A protein surface that mixes oily side chains with polar groups poses a chemical problem: a binder must cover the nonpolar parts without stranding charges or hydrogen-bonding groups away from water. The site here, on an isochorismatase-like domain-containing protein from Rhodococcus sp. WMMA185, was such a surface, formed by helices and loops. Every structure and every statement about binding below comes from computational prediction, not measurement.

Target sequence: MGTRAALIIIDLQVGYMAEAAGTGDVVQTIQALRAKAKATGVPVVFIQHEESGFGPGDLGWEIAFPVSVDETVVRKRSADSFLDTDLEERLHALGVKSIVVTGYSTEYCVDSTARSALSLGFDVVIVADGHMTSVSTDGSSALTADQVVRHHNNIFGTITYAGRSCTVVPASELTF

Starting binder sequence: GRTAREWFEILMQIARTYNADPESIAELEELFEEILDEAEESGDGDEDEAARRMLRAVMDLLEALQ

The two are predicted to dock like this:
Amino acid sequence: MGTRAALIIIDLQVGYMAEAAGTGDVVQTIQALRAKAKATGVPVVFIQHEESGFGPGDLGWEIAFPVSVDETVVRKRSADSFLDTDLEERLHALGVKSIVVTGYSTEYCVDSTARSALSLGFDVVIVADGHMTSVSTDGSSALTADQVVRHHNNIFGTITYAGRSCTVVPASELTF
Amino acid sequence: GRTAREWFEILMQIARTYNADPESIAELEELFEEILDEAEESGDGDEDEAARRMLRAVMDLLEALQ
Repeated sequence: MGTRAALIIIDLQVGYMAEAAGTGDVVQTIQALRAKAKATGVPVVFIQHEESGFGPGDLGWEIAFPVSVDETVVRKRSADSFLDTDLEERLHALGVKSIVVTGYSTEYCVDSTARSALSLGFDVVIVADGHMTSVSTDGSSALTADQVVRHHNNIFGTITYAGRSCTVVPASELTF
Repeated sequence: GRTAREWFEILMQIARTYNADPESIAELEELFEEILDEAEESGDGDEDEAARRMLRAVMDLLEALQ
């Protein structure tokens, strides 16, 4: 059965973790998956977002835990981790056919990256409890964070892309 | 930007999320308080430098756990 998977950890950066306070369970879930990936030889790729005023030299831009020398970092300047980056080339060089998607945020970079991966021909696994959002209640959305996460999991569990798969799997049921 | 105390709270939350060892967390918190005290005593008041020192301490702790 062996598939060539990679674990993708999107935008787990110090400043974003400050905005998503109260999501410690999701971060712990991502770290447990990272440990599983490393133990089984599955590549781990961190996506690091940057833009004007949010980049090298800004403490909030830093990835929120030490990246090992055998892990890859891909920087991006849009919601789509593939757009104008070398992510696709790196995944192909690693022989990857499937990406396991985690990180921040559910309705932006996670969503955009998952859809881009599907369009490019990758199989996608969304980790049901491995992504998070900082949806505000100040009138920016009528939905709670839990509602946004559940809604997007339902979309990705039912969406159809011909010739590749999109599935939603709880971390506890995921094997590499 | 954020004050050094605000960064203190964010960085302690990150450390607690990744490290369940209460002795290491307590030592880190004491180090953070020392960093803040030193910044105040030096008179340079560099919030950003204090925050970078605290981040380095968190990353050193997390790296030791890998």

The 66-residue minibinder faced the target mainly with helices 1 and 3. Each round made substitutions in the best binder so far, the working design, and was compared with it. Substitutions always refer to the binder, and target residues are identified as such.

## Round 1: Arg52, Leu55, Asp60

Arg52Tyr/Leu55Tyr/Asp60Ala altered helix 3. Arg52 had rested against target Leu59, and Leu55 against target Leu59 and Glu62; Asp60 had no steady contact.

Computed binding went up, and this became the working design. Both tyrosines touched target Leu59 and Glu62. Tyr52 hydrogen-bonded to that glutamate, while Tyr55 reached target Val14 and hydrogen-bonded to the backbone of target Ile63. Ala60 stayed clear. Tyrosine's ring and hydroxyl plausibly suited this mixed patch, although no single substitution could be credited.

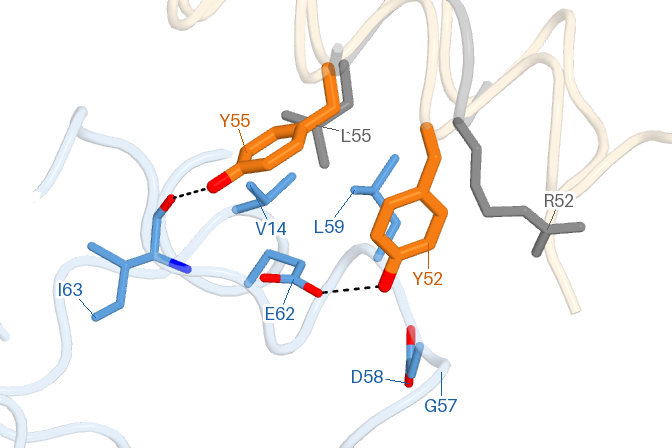
Leu55Tyr and Arg52Tyr near target Val14, Leu59, Glu62 and Ile63, with old side chains gray, new ones orange and target residues blue. Throughout, dashed lines are the polar contacts of just the one model drawn; the description keeps to bonds found in a majority of the models.

## Round 2: Gln13, Met59, Glu63

In Gln13Gly/Met59Lys/Glu63Tyr, Gln13 had lacked a steady partner, Met59 had lain across target Ala64, Phe65 and Pro66, and Glu63 had touched that proline.

Predicted affinity was lower, so the variant was dropped. Lys59 and Tyr63 touched only target Pro66, and Gly13 had no partner. Lysine probably covered the nonpolar loop less well than methionine, and glycine may have destabilized helix 1.

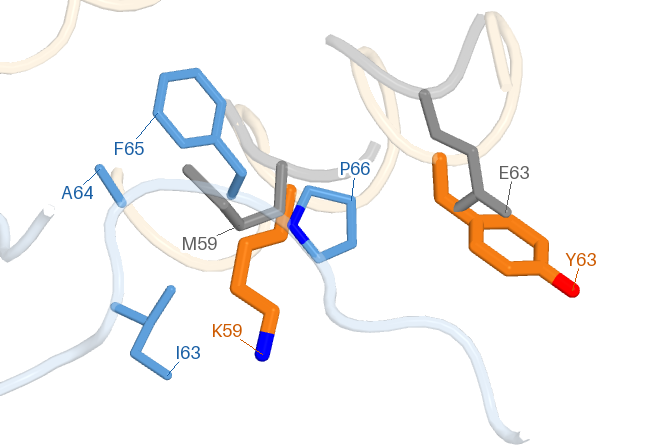
Met59Lys and Glu63Tyr beside target Ile63, Ala64, Phe65 and Pro66.

## Round 3: Thr17, Tyr18

Thr17Ser/Tyr18Phe trimmed helix 1. Thr17 had touched target Gly24 and Val27, with a backbone hydrogen bond to target Gln28. Tyr18 had sat against target Val27, Gln31 and Phe65.

The variant was a better predicted binder and was carried forward. Ser17 kept only the backbone bond, Phe18 kept the tyrosine's partners, and binder Ile14 gained target Ala64. Shedding a hydroxyl may have suited the largely nonpolar surroundings, or the smaller residues may have let the helix settle closer.

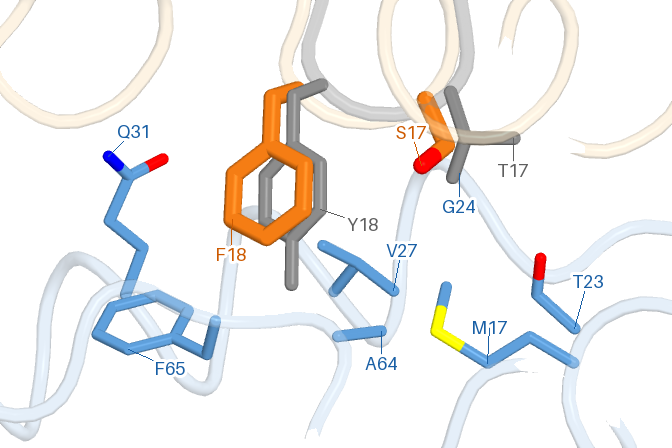
Tyr18Phe and Thr17Ser near target Gly24, Val27, Gln31 and Phe65.

## Round 4: Leu11, Tyr55, Met59

Next came Leu11Ile/Tyr55Gln/Met59Arg. Leu11 had only grazed target Val14 and Leu59, whereas Tyr55 bridged target Val14 and the Leu59–Ile63 stretch, and Met59 covered target Ala64 to Pro66.

The calculation strongly disfavored the combination, which was discarded. No reliable binding arrangement emerged, so new contacts could not be read. Putting polar side chains in place of both an aromatic ring and a methionine probably removed too much nonpolar contact.

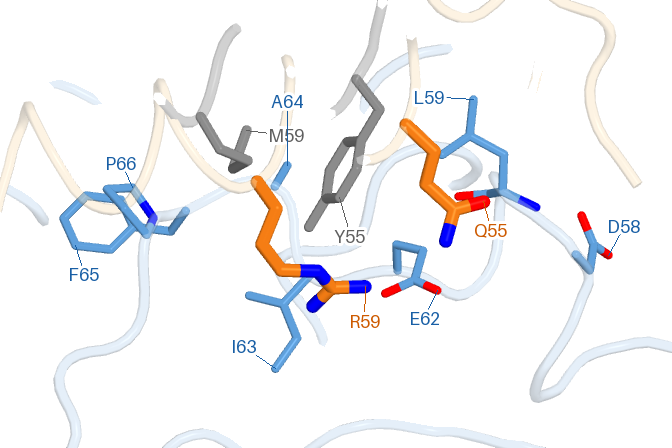
Tyr55Gln and Met59Arg, overlaid on the earlier design's pose, near target Leu59 and Glu62 to Pro66.

## Round 5: Arg2, Ile14, Gln66

Arg2Ser/Ile14Val/Gln66Asn shortened each side chain. Ile14 had nestled against target Val14, Met17 and Ala64. Arg2 had brushed target Ala18, and Gln66 target Gln31, Arg34, Phe65 and Pro66.

Computed binding went down, and the working design stayed. Binder Val14 retained only target Ala64, Ser2 had no steady contact, and Asn66 skimmed target Arg34 and Pro66. Valine, one carbon shorter than isoleucine, likely underfilled its space.

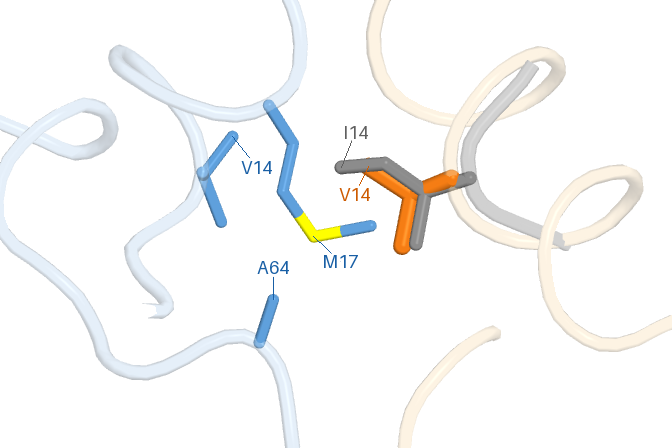
Ile14Val among target Val14, Met17 and Ala64.

## Round 6: Trp7, Phe18, Tyr55

Trp7Gln/Phe18Leu/Tyr55Glu replaced aromatic residues. Trp7 had covered target Val14, Leu59 and Gly60; Phe18 had met target Val27, Gln31 and Phe65; Tyr55 had touched target Val14, Leu59, Glu62 and Ile63.

Predicted affinity was far lower, and the variant was rejected. The model could not place it with confidence. Losing the rings probably stripped away much buried surface, and Glu55 may also have been repelled by target Glu62.

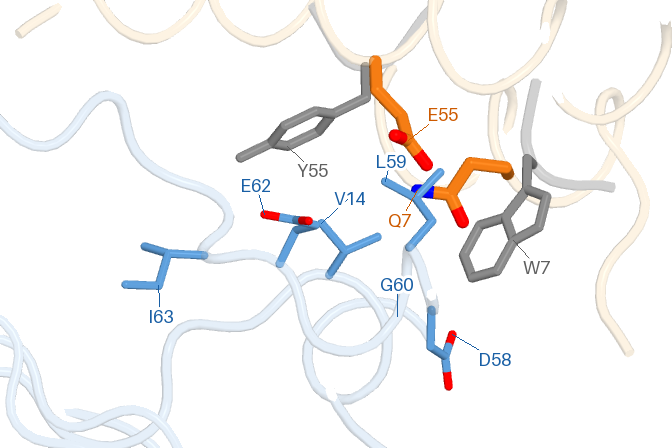
Tyr55Glu and Trp7Gln, overlaid on the earlier design's pose, near target Val14, Leu59, Gly60 and Glu62.

## Round 7: Gln13, Asn19, Asp48

Before Gln13His/Asn19Gly/Asp48Met, Gln13 had lightly touched target Met17, loop residue Asn19 had leaned on target Gln28, and Asp48 had no steady partner.

The calculation favored this set, making it the working design. His13 hydrogen-bonded to target Thr23 and the backbone of target Met17. Gly19 only grazed target Gln28, and Met48 brushed target Gly57 and Leu59. Histidine's ring, which can donate and accept hydrogen bonds, offered the likeliest explanation, though it was not tested alone.

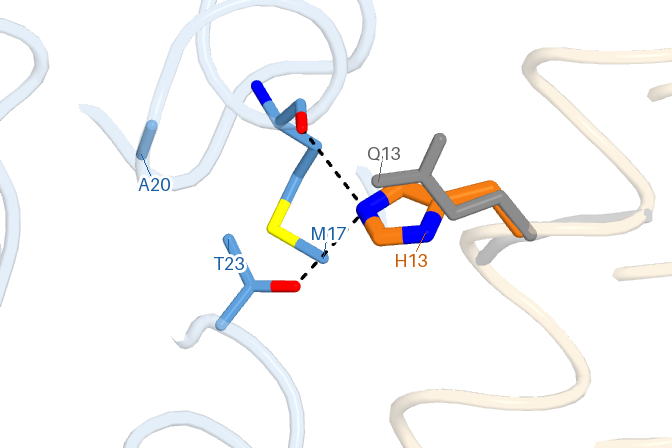
Gln13His beside target Met17, Ala20 and Thr23.

## Round 8: Leu31, Ala50

Leu31Glu/Ala50Val changed positions in helices 2 and 3 that had no steady target contact.

Predicted affinity was about the same, and neither substitution was kept. The new residues also stayed off the target. Binder Met48 gained contact with target Leu59, and Tyr52 with target Asp58, to no evident benefit.

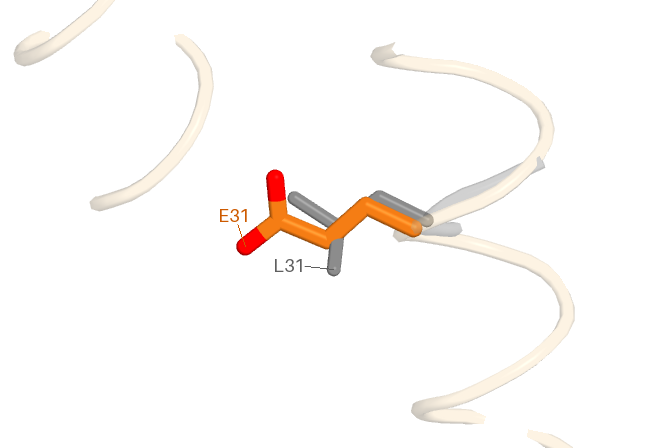
Leu31Glu, with no target residue close enough to be drawn.

## Round 9: Ile14, Glu63

Ile14Phe/Glu63Leu replaced the isoleucine lying among target Val14, Met17 and Ala64, and the glutamate beside target Pro66.

This was a much poorer predicted binder and was set aside. Leu63 still touched the proline, but Phe14 lost target Ala64. His13 lost its hydrogen bonds, and a bond that Ser17 had been making to target Thr23 also disappeared. The bulky ring may have pushed helix 1 out of position.

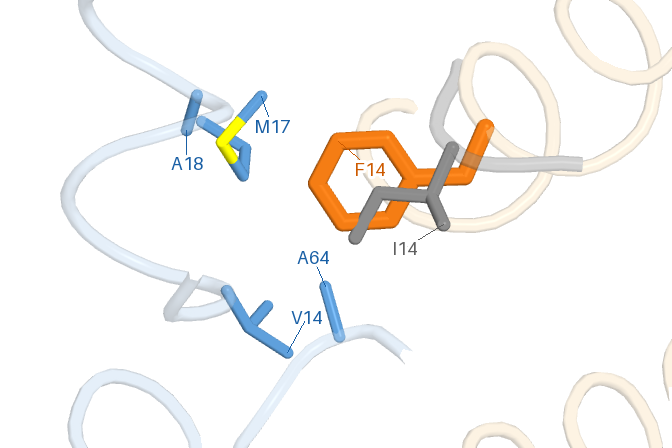
Ile14Phe among target Val14, Met17, Ala18 and Ala64.

## Round 10: Glu47, Glu63

In Glu47Asp/Glu63Ala, only Glu63 had a steady partner, target Pro66.

Computed binding held level, so the working design remained. Ala63 still touched the proline, and Asp47 had no steady contact. The glutamate's charge and length seemed unnecessary there.

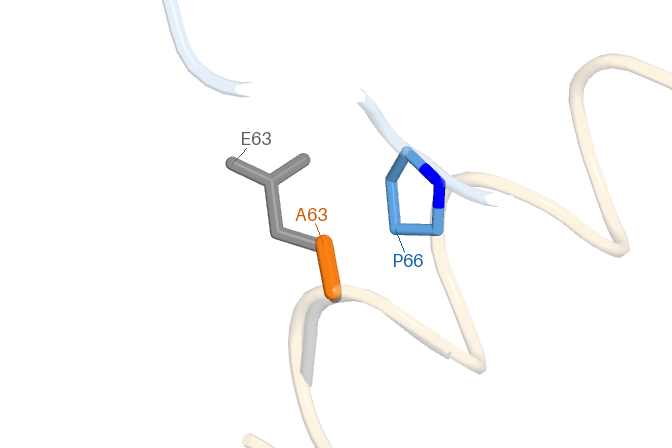
Glu63Ala next to target Pro66.

## Round 11: Phe18, Tyr52

Phe18Met/Tyr52Trp altered both binding helices. Phe18 had contacted target Val27, Gln31 and Phe65, while Tyr52 had touched target Leu59 and hydrogen-bonded to target Glu62.

The pair was expected to hurt binding and was not adopted. Met18 kept the same neighbors. Trp52 spread over target Asp58, Leu59 and Glu62 but lacked the hydrogen bond. Binder His13, Ser17 and Gln66 also lost bonds, to target Met17, Thr23 and Arg34 respectively. Either the missing hydroxyl or methionine's greater flexibility could have been responsible.

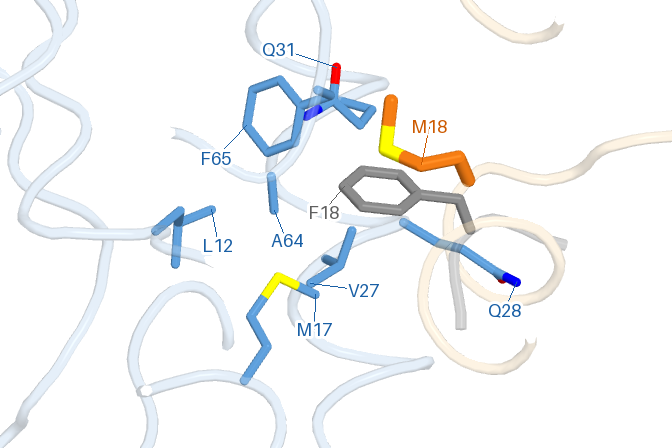
Phe18Met near target Val27, Gln31 and Phe65.

## Round 12: Ile14, Ser17, Met59

With Ile14Ala/Ser17Val/Met59Ile, the old partners were target Val14, Met17 and Ala64 for Ile14, target Thr23 and Gln28 for Ser17, and target Ala64 to Pro66 for Met59.

Computed binding fell sharply, and the variant was abandoned. Ala14 had no steady contact, and Ile59 missed target Ala64. Val17 touched target Gly24 and Val27 and kept its backbone bond, but had no hydroxyl for target Thr23. Alanine probably left a cavity, and branched isoleucine may have lacked methionine's reach.

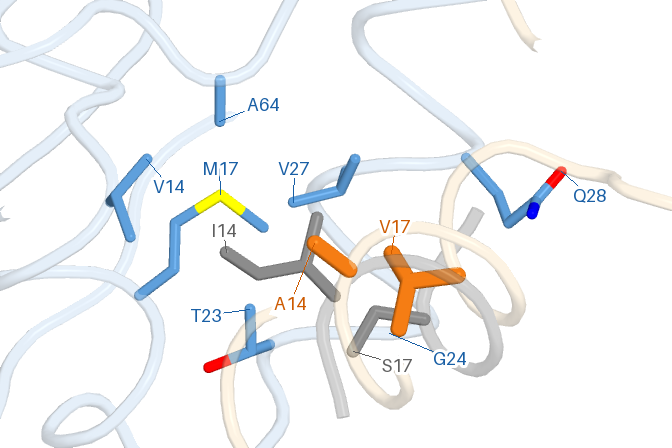
Ser17Val and Ile14Ala near target Val14, Met17, Thr23, Val27 and Ala64.

## Round 13: Asp21, Ser24, Glu63

Asp21Ser/Ser24Asp/Glu63Ala changed a loop residue and a helix 2 residue, both without steady partners, plus the glutamate against target Pro66.

The calculation showed no clear preference, and nothing was carried forward. Ser21 and Asp24 stayed off the target while Ala63 kept the proline contact, consistent with an undisturbed interface.

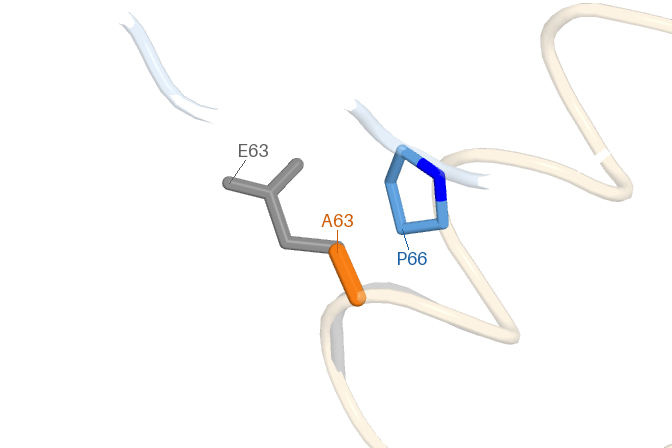
Glu63Ala beside target Pro66.

## Round 14: Ser24, Asp46, Glu63

Of the residues replaced in Ser24Asp/Asp46Thr/Glu63Ala, only Glu63 had steadily touched the target, at Pro66.

Predicted affinity was essentially unchanged, as was the working design. Ala63 met the proline, while Asp24 and Thr46 found no partners, which likely explained the indifference.

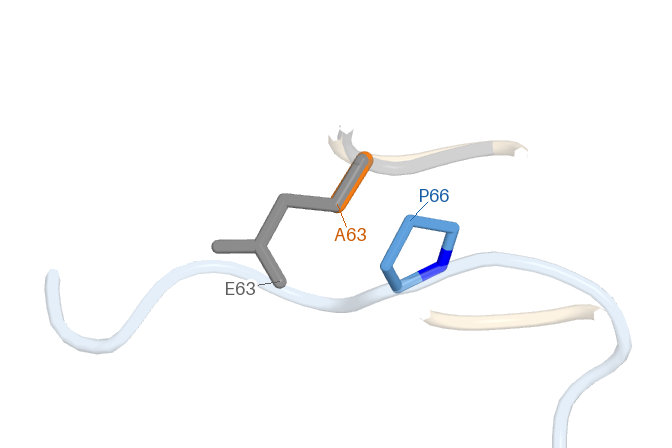
Glu63Ala alongside target Pro66.

## Round 15: Glu63, Ala64

Glu63Ala/Ala64Arg altered neighbors in helix 3. Glu63 had adjoined target Pro66, and binder Ala64 had no steady contact.

The result was a comparable predicted binder and was not retained. Ala63 preserved the contact, but Arg64 gained none, so its positive charge apparently had nothing to pair with on the target.

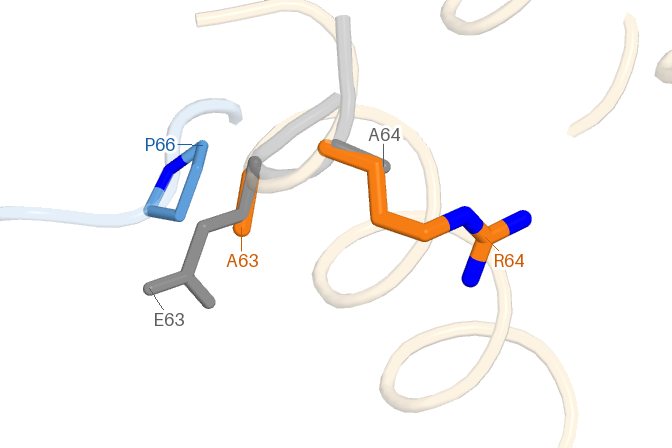
Glu63Ala and Ala64Arg near target Pro66.

## Round 16: Ala26, Glu47, Glu63

Ala26Glu/Glu47Asp/Glu63Ala combined positions away from the interface with the one touching target Pro66.

The set was expected neither to help nor to hurt, and the working design stood. Ala63 stayed against the proline, and binder Met48 gained contact with target Leu59. Glu26 and Asp47 remained off the target, presumably too distant to matter.

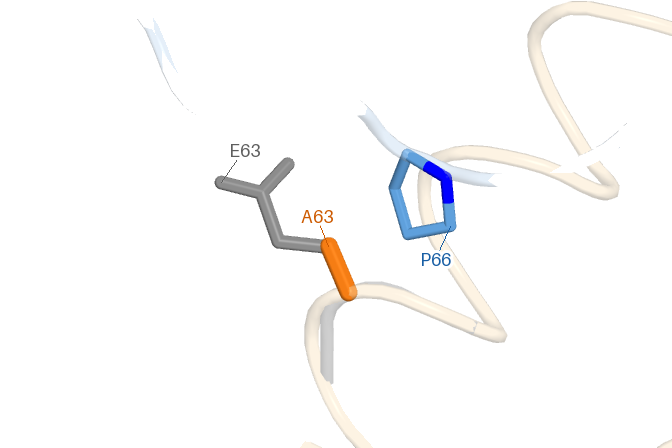
Glu63Ala shown with target Pro66.

## Round 17: Ile10, Met59

Ile10Phe/Met59Gln replaced the isoleucine against target Ala18 and the methionine spanning target Ala64, Phe65 and Pro66.

Predicted affinity dropped steeply, and the variant was discarded. Phe10 still touched target Ala18. Gln59 contacted target Phe65 and Pro66 and hydrogen-bonded to the backbone of target Ala64. The contacts did not explain so large a loss; burying a polar amide or crowding by the new ring may have contributed.

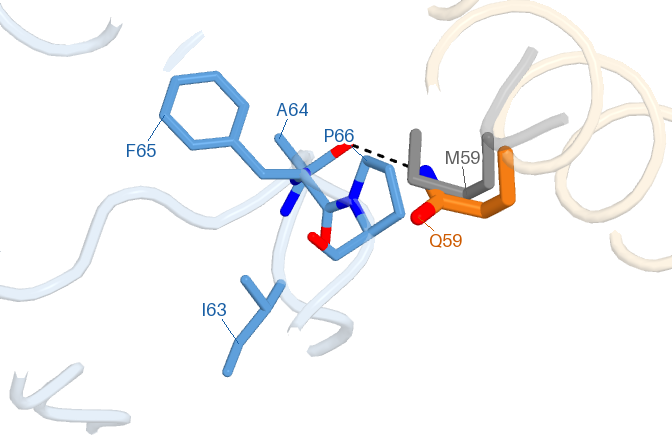
Met59Gln against target Ile63, Ala64, Phe65 and Pro66.

## Round 18: Ile14, Tyr55

In Ile14Phe/Tyr55Ile, Ile14 had fitted among target Val14, Met17 and Ala64, and Tyr55 had touched target Val14, Leu59 and Glu62 while bonding to the target Ile63 backbone.

The pair was heavily disfavored by the calculation and was rejected. No trustworthy complex was predicted. Phenylalanine may again have been too bulky, while isoleucine offered neither tyrosine's reach nor its hydroxyl.

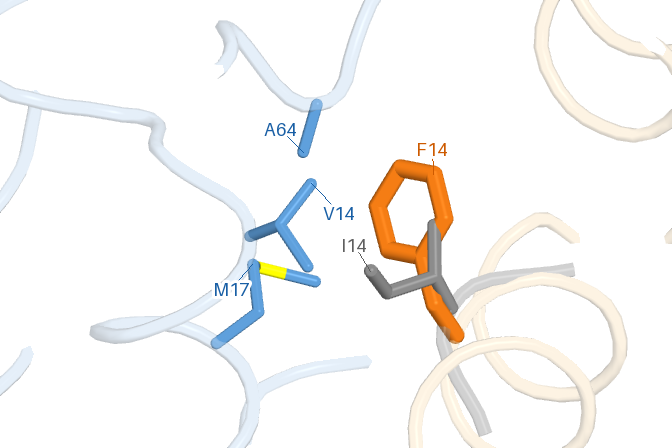
Ile14Phe, overlaid on the earlier design's pose, among target Val14, Met17 and Ala64.

## What the target wanted from a binder

The best design came from round 7 and carried the substitutions of rounds 1, 3 and 7. It was a far better predicted binder than the start, with a confidently modelled interface.

Final binder sequence: GRTAREWFEILMHIARSFGADPESIAELEELFEEILDEAEESGDGDEMEAAYRMYRAVMALLEALQ

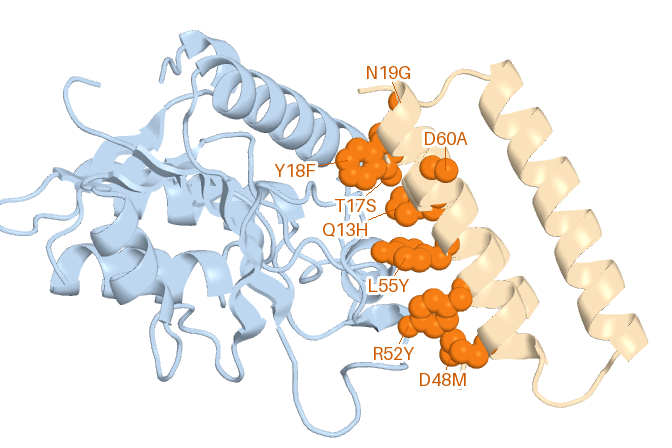
The whole final complex, with the target pale blue, the binder pale orange and side chains that differ from the start as orange spheres.

The predictions favored a close-fitting nonpolar center bordered by hydrogen bonds, although substitutions came in groups and individual roles remained inferences. On helix 1, that meant aromatic Trp7 over target Val14 and Leu59, aliphatic Ile10 against target Ala18, medium-sized Ile14 among target Val14, Met17 and Ala64, and aromatic Phe18 against target Val27 and Phe65. Polar His13 and small Ser17 bonded to target Thr23 and nearby groups.

On helix 3, the predictions favored Tyr52 and Tyr55, with rings against target Leu59 and hydrogen bonds to target Glu62 and the Ile63 backbone. Long, nonpolar Met59 covered target Ala64 to Pro66, flanked by Leu62 and by Gln66, which bonded to target Arg34. Position 63 tolerated alanine, and changes confined to it and to positions off the interface made little difference.

The calculations argued against shrinking or enlarging binder Ile14, against polar, charged or branched replacements for Met59, and against giving up the aromatic rings at positions 7, 18 and 55. Every variant that did so was a poorer predicted binder, even when it gained a hydrogen bond.